The target is an HTH hxlR-type domain-containing protein from Actinomycetes.

Target sequence: MPHQPLCVTEDSRQHTRDLLRRVGDTWSLVVVSQLVDGPRRFTELMRALPDISHRMLAKTLRTLNRDGLVSRTSYPEVPPRVEYDLTPLGHTLLIPLNTLTTWAETHSSEMEDNRTRFDQAQENKHKPHGPL

Starting minibinder sequence: SDEELRIAERYKRQYERVYARLYSLAERLKVQIAIYAEKAKTSGDARRTLEALIELLKNTLRQMEDIARYYEEIKRRIEELKRQQ

All structures and binding effects described here are computed predictions, not measurements.

## Mutant 1

With R21I and A52K, the binder's predicted affinity for the target falls sharply. In the starting design, R21 on helix 1 hydrogen-bonds to target T102 and forms a salt bridge with E105; isoleucine can do neither. A52 on helix 2 lies against target H91 and T92, where lysine may be too large. The mutant cannot be placed reliably, so both explanations are inferences. The starting design remains the running best.

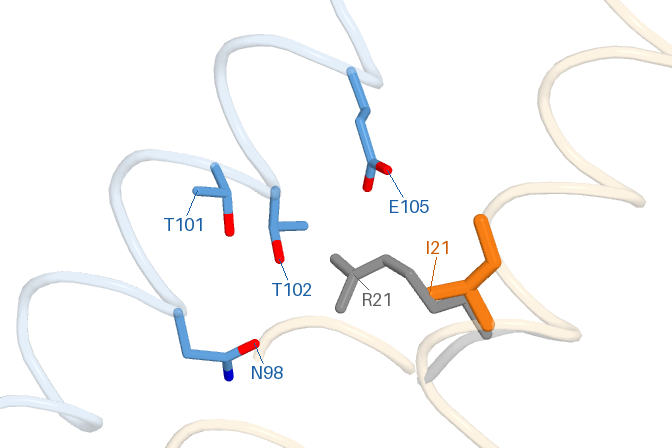
R21I overlaid on the earlier design's pose near target T102 and E105, with the old side chain gray, the new one orange and target residues blue. Dashes in these pictures mark polar contacts in a single prediction; the text counts only contacts that most of the models share.

## Mutant 2

With Q14F and L56H, the modelled hold on the target loosens greatly. Binder Q14 hydrogen-bonds to target S108 and the E105 backbone, which a phenylalanine side chain cannot do. Binder L56 nestles against target L94, I95 and N98, a largely nonpolar patch that probably suits histidine poorly. No trustworthy pose emerges, and both mutations are dropped.

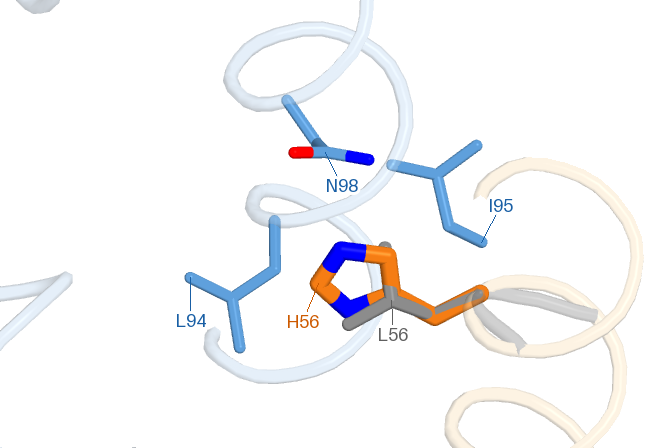
L56H overlaid on the earlier design's pose, beside target L94, I95 and N98.

## Mutant 3

The binder bearing T49V and Q63N is predicted to engage the target more tightly than the running best does. Valine resembles threonine with a methyl replacing the hydroxyl, and V49 adds target P88 to the existing H91 contact. The shorter N63 still touches target T102 but gives up its hydrogen bond. Better nonpolar packing at 49 may outweigh that loss, though neither mutation is tested alone. Both are carried forward.

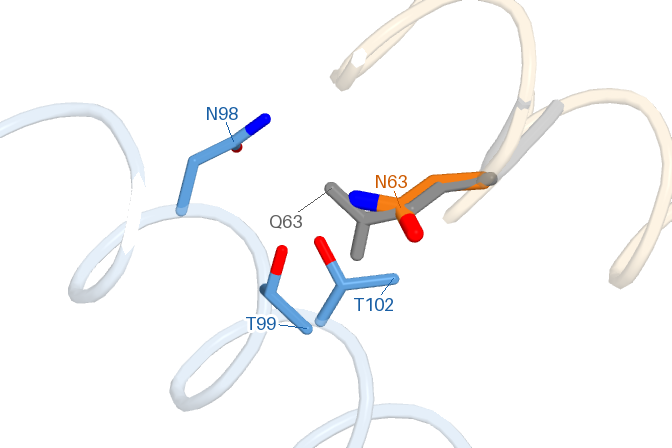
Q63N with target N98, T99 and T102.

## Mutant 4

The computed effect of I7V and L22F is a large reduction in target engagement. Binder position 7 only grazes target D113 with either residue. F22 presses on target N98 and T102, which leucine merely brushed, and binder N63 gains a hydrogen bond to T102. However, binder R21 loses its T102 hydrogen bond and E105 packing, and I67 leaves target T106. The ring may be displacing useful neighbors. Neither mutation is kept.

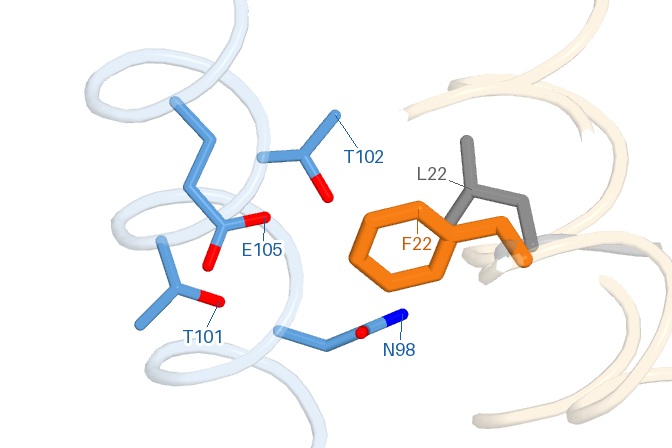
L22F with target N98, T101, T102 and E105.

## Mutant 5

With L56V and N59Q, predicted affinity drops steeply. Valine shortens the binder's reach toward target L94, I95 and N98. Glutamine lengthens a side chain that already rests on target I95 and hydrogen-bonds to N98 and T99. Either could spoil the fit of helix 2, but there is no dependable pose to show how. The running best stands.

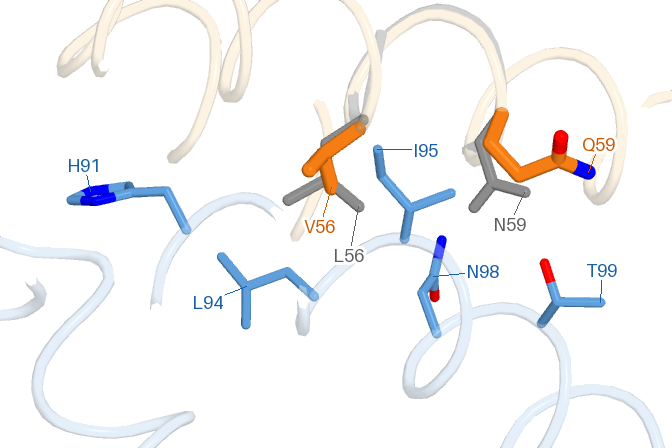
L56V and N59Q with target L94, I95, N98 and T99.

## Mutant 6

With Y11R and Q32R, the predicted hold on the target tightens. Binder R11 trades tyrosine's hydrogen bond to target D113 for a salt bridge, keeping contact with E110 but not S109. R32 preserves glutamine's packing and backbone hydrogen bond at target D37 and also bonds to the V36 backbone. Long, positive side chains plausibly suit both acidic sites. The pair joins the running best.

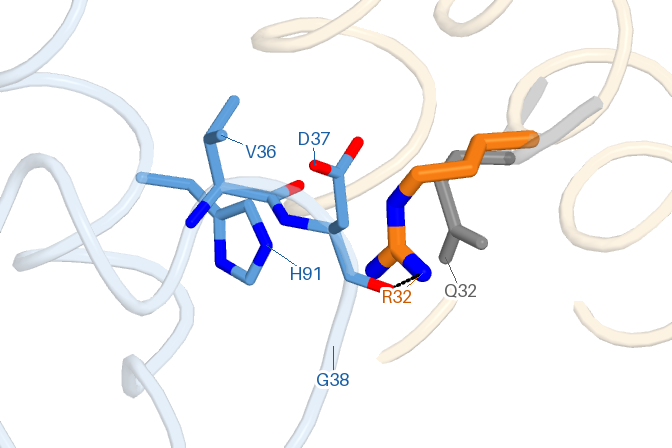
Q32R with target V36, D37 and G38.

## Mutant 7

The binder bearing Q14M and Y70F is expected to engage the target less tightly than the running best does. M14 rests on target T106 in place of glutamine's hydrogen bond to the E105 backbone. F70, lacking the tyrosine hydroxyl, keeps target T106 but loses H107. The new nonpolar contact apparently does not repay these losses, and both mutations are discarded.

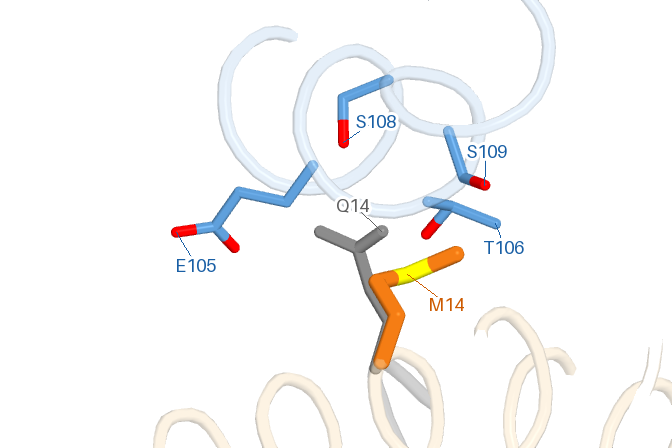
Q14M with target E105, T106, S108 and S109.

## Mutant 8

D45S and N59A reduce computed target engagement. Binder D45 leans on target P88, which serine scarcely reaches. Alanine at 59 forfeits the hydrogen bonds to target N98 and T99 and most of the I95 packing. Binder L22 gains contact with target T102, seemingly too little compensation. The running best is unchanged.

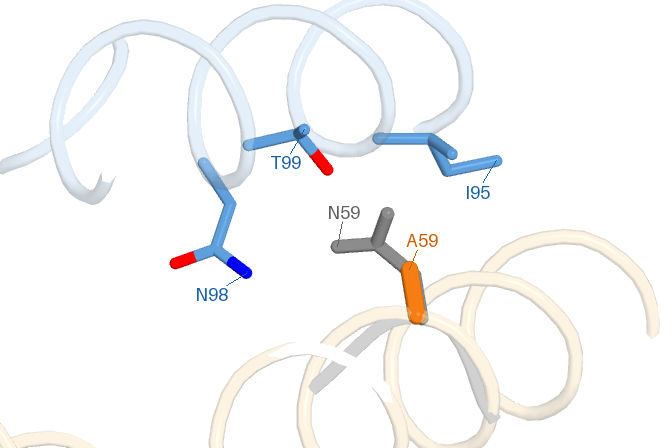
N59A with target I95, N98 and T99.

## Mutant 9

With R11K and L56V, modelled affinity falls sharply. K11 keeps the positive charge, yet loses the salt bridge to target D113 and only skims E110, suggesting that arginine's reach and shape matter. V56 retains target L94 and I95 but falls short of N98. Elsewhere, binder R32 loses its hydrogen bonds to the target backbone, and Y70 leaves target H107. These conservative-looking mutations are not kept.

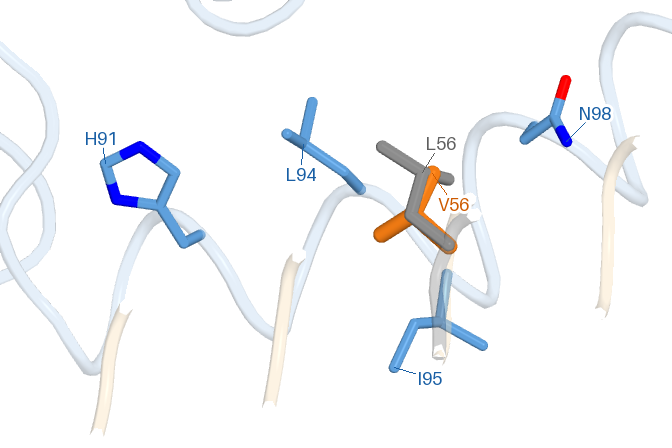
L56V with target H91, L94, I95 and N98.

## Mutant 10

With R48Q and Y70L, the predicted hold is essentially unchanged. Binder Q48 lies against target P88 as arginine does, so that contact seems not to need a charge. L70 loses target H107 and hardly reaches T106. This tolerance hints that Q14M was the costlier mutation in mutant 7, though nothing isolates it. The running best keeps R48 and Y70.

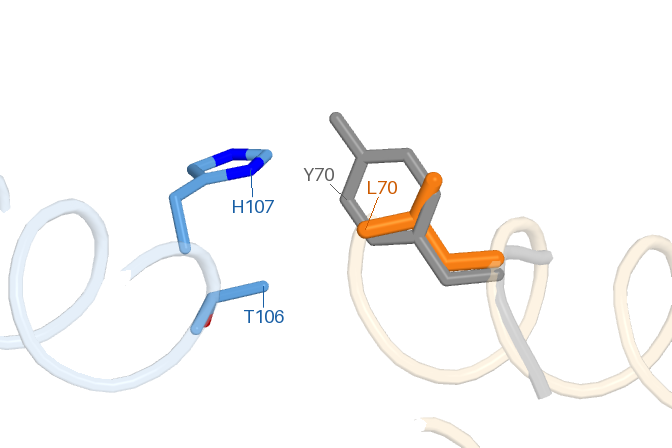
Y70L with target T106 and H107.

## Mutant 11

The binder bearing E55F and I67M is predicted to engage the target less tightly than the running best does. Binder position 55 contacts target I95 before and after, and position 67 likewise stays on T106. The contacts therefore do not explain the decline. Both mutations are dropped.

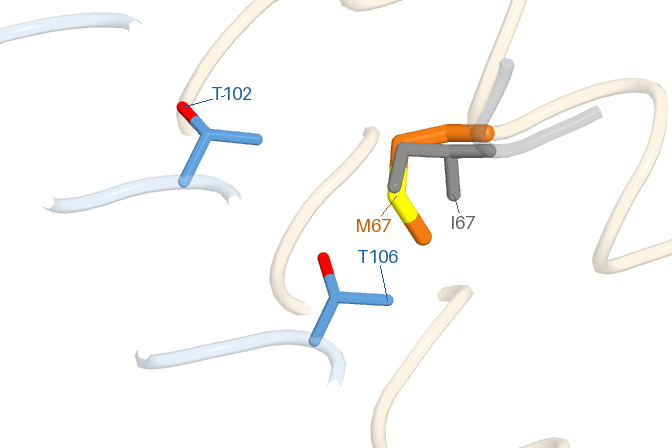
I67M with target T102 and T106.

## Mutant 12

The modelled effect of L22Y and L56A is much weaker engagement. Tyrosine adds bulk where binder L22 just brushes target N98 and T102, while alanine removes most of the side chain covering target L94, I95 and N98. Without a reliable pose, crowding at 22 and a gap at 56 are only plausible explanations. The running best stands.

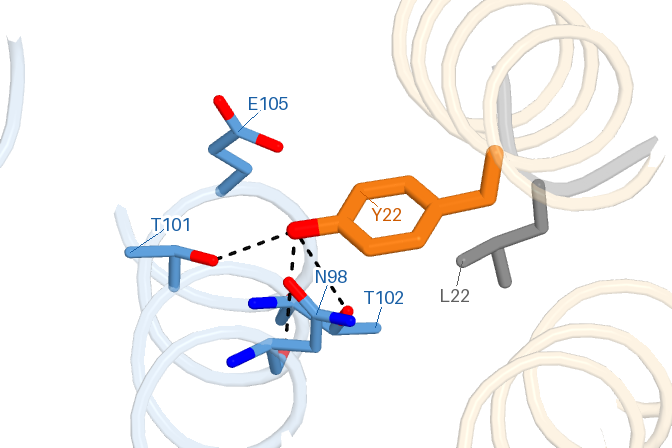
L22Y with target N98, T101, T102 and E105.

## Mutant 13

With R32F and L53N, expected affinity falls greatly. Binder F32 still touches target D37 but cannot hydrogen-bond to the V36 and D37 backbone, and binder R28 loses its D37 packing. N53 swaps leucine's nonpolar contact with target H91 for a hydrogen bond, which may be a poor trade once the cost of shedding water is paid. Neither mutation is kept.

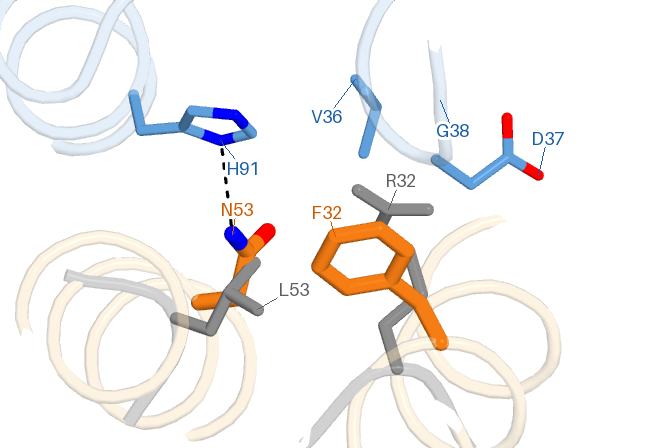
R32F and L53N with target V36, D37, G38 and H91.

## Mutant 14

With N59D and T60D, the computed hold loosens. Binder D59 keeps target I95 and T99 but loses the hydrogen bond to N98, plausibly because a carboxylate cannot donate one. D60 bonds to N98 as threonine does. Binder R21 gains a hydrogen bond to target N98 and L22 settles on T102, but adjacent negative charges may be costly to bury. Both mutations are discarded.

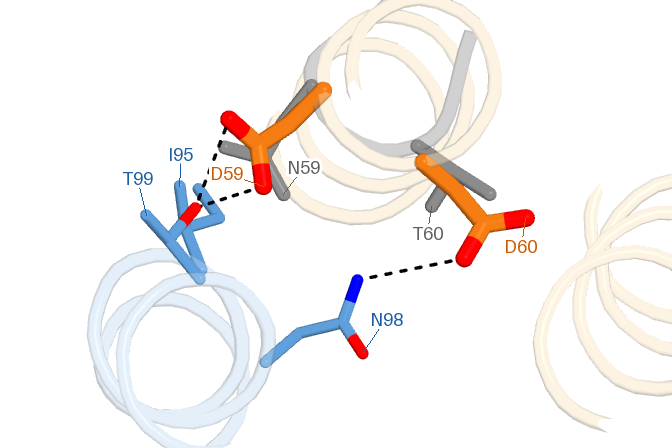
N59D and T60D with target I95, N98 and T99.

## Mutant 15

The binder bearing L61Y and I67V is predicted to engage the target more tightly than the running best does. Binder position 61 has no lasting target contact with either residue. V67 only grazes target T102 and T106, whereas isoleucine sits against T106. The contacts do not account for the gain; a change in the binder's own helix packing is one possibility. Both mutations are carried forward.

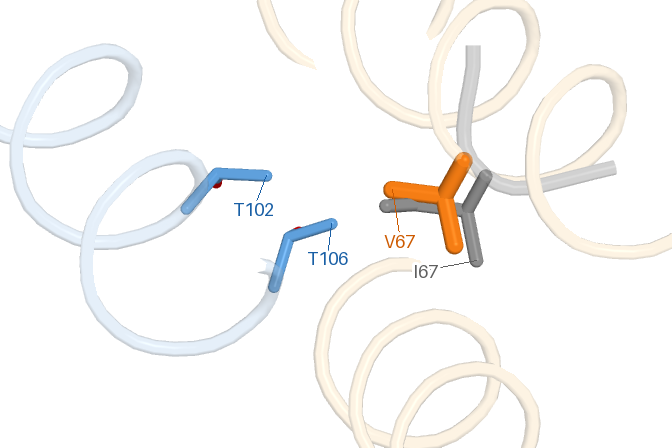
I67V with target T102 and T106.

## Mutant 16

D45S and N59A, now made on the updated running best, greatly reduce predicted engagement. Again, binder S45 scarcely reaches target P88, and A59 loses the hydrogen bonds to N98 and T99. Binder L53 and E55 gain packing on target H91 and I95, respectively, without rescuing the mutant. The pair fares poorly in both backgrounds and is again dropped.

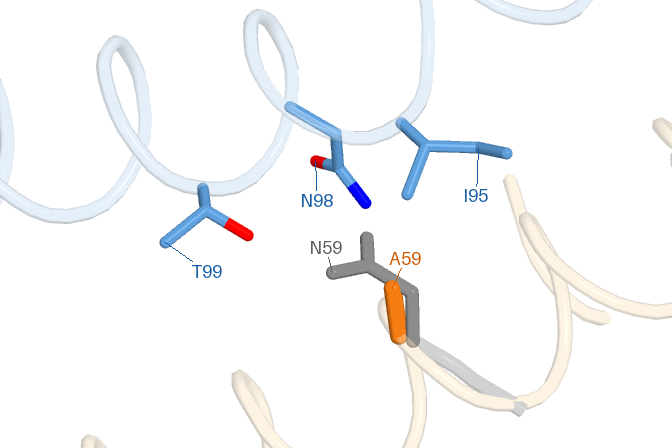
N59A beside target I95, N98 and T99.

## Mutant 17

With R21Q and D45M, predicted affinity falls. The shorter, neutral Q21 loses the hydrogen bond to target T102 and the salt bridge to E105. M45 preserves the target P88 contact. Binder L53 gains packing on target H91, while R32 loses its hydrogen bond to the V36 backbone. Removing arginine is the likelier cause, and neither mutation is kept.

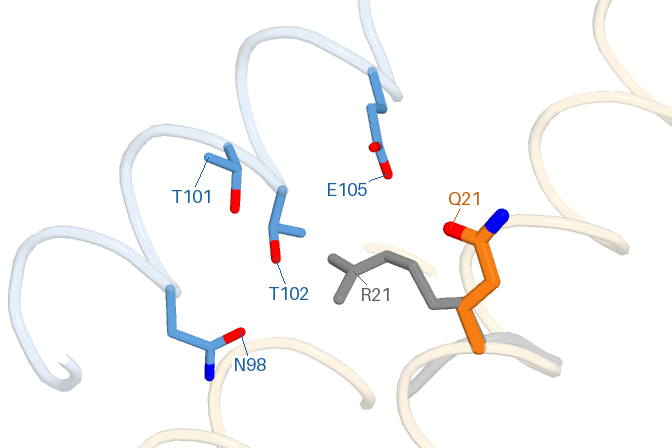
R21Q with target N98, T101, T102 and E105.

## The final design

The overall best is mutant 15, which carries Y11R, Q32R, T49V, L61Y, Q63N and I67V. It is predicted to bind far better than the starting design, with a confidently modelled interface.

Final sequence: SDEELRIAERRKRQYERVYARLYSLAERLKVRIAIYAEKAKTSGDARRVLEALIELLKNTYRNMEDVARYYEEIKRRIEELKRQQ

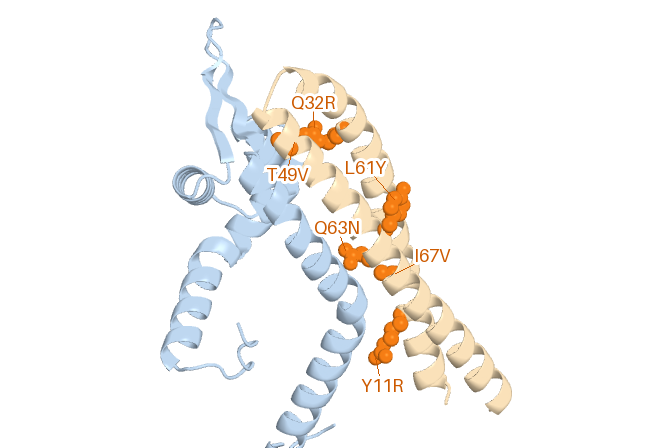
The final complex, with the target pale blue, the binder pale orange and side chains that differ from the start as orange spheres.

## What the predictions favor

Because mutations come in pairs, preferences at single positions are inferences. On binder helix 1, the predictions favor arginines facing the target's acidic residues: R10 and R11 at D113, R21 at E105, and R28 and R32 at D37. R32 and Q14 also supply hydrogen bond donors to the target backbone.

On helix 2, they favor closely fitted side chains. V49 and the small A52 cover the target surface around P88, H91 and T92, and L56 spans L94, I95 and N98. Neutral, polar N59 and T60 bond to target N98, with N59 also reaching T99. Binder positions 48 and 70 appear more tolerant.

The main thing to avoid is replacing binder L56, since every mutant that does so is predicted to bind far worse. The predictions also disfavor aromatic rings at 22, nonpolar residues at 14 or 32, loss of arginine at 11 or 21, and shortening, lengthening or charging N59.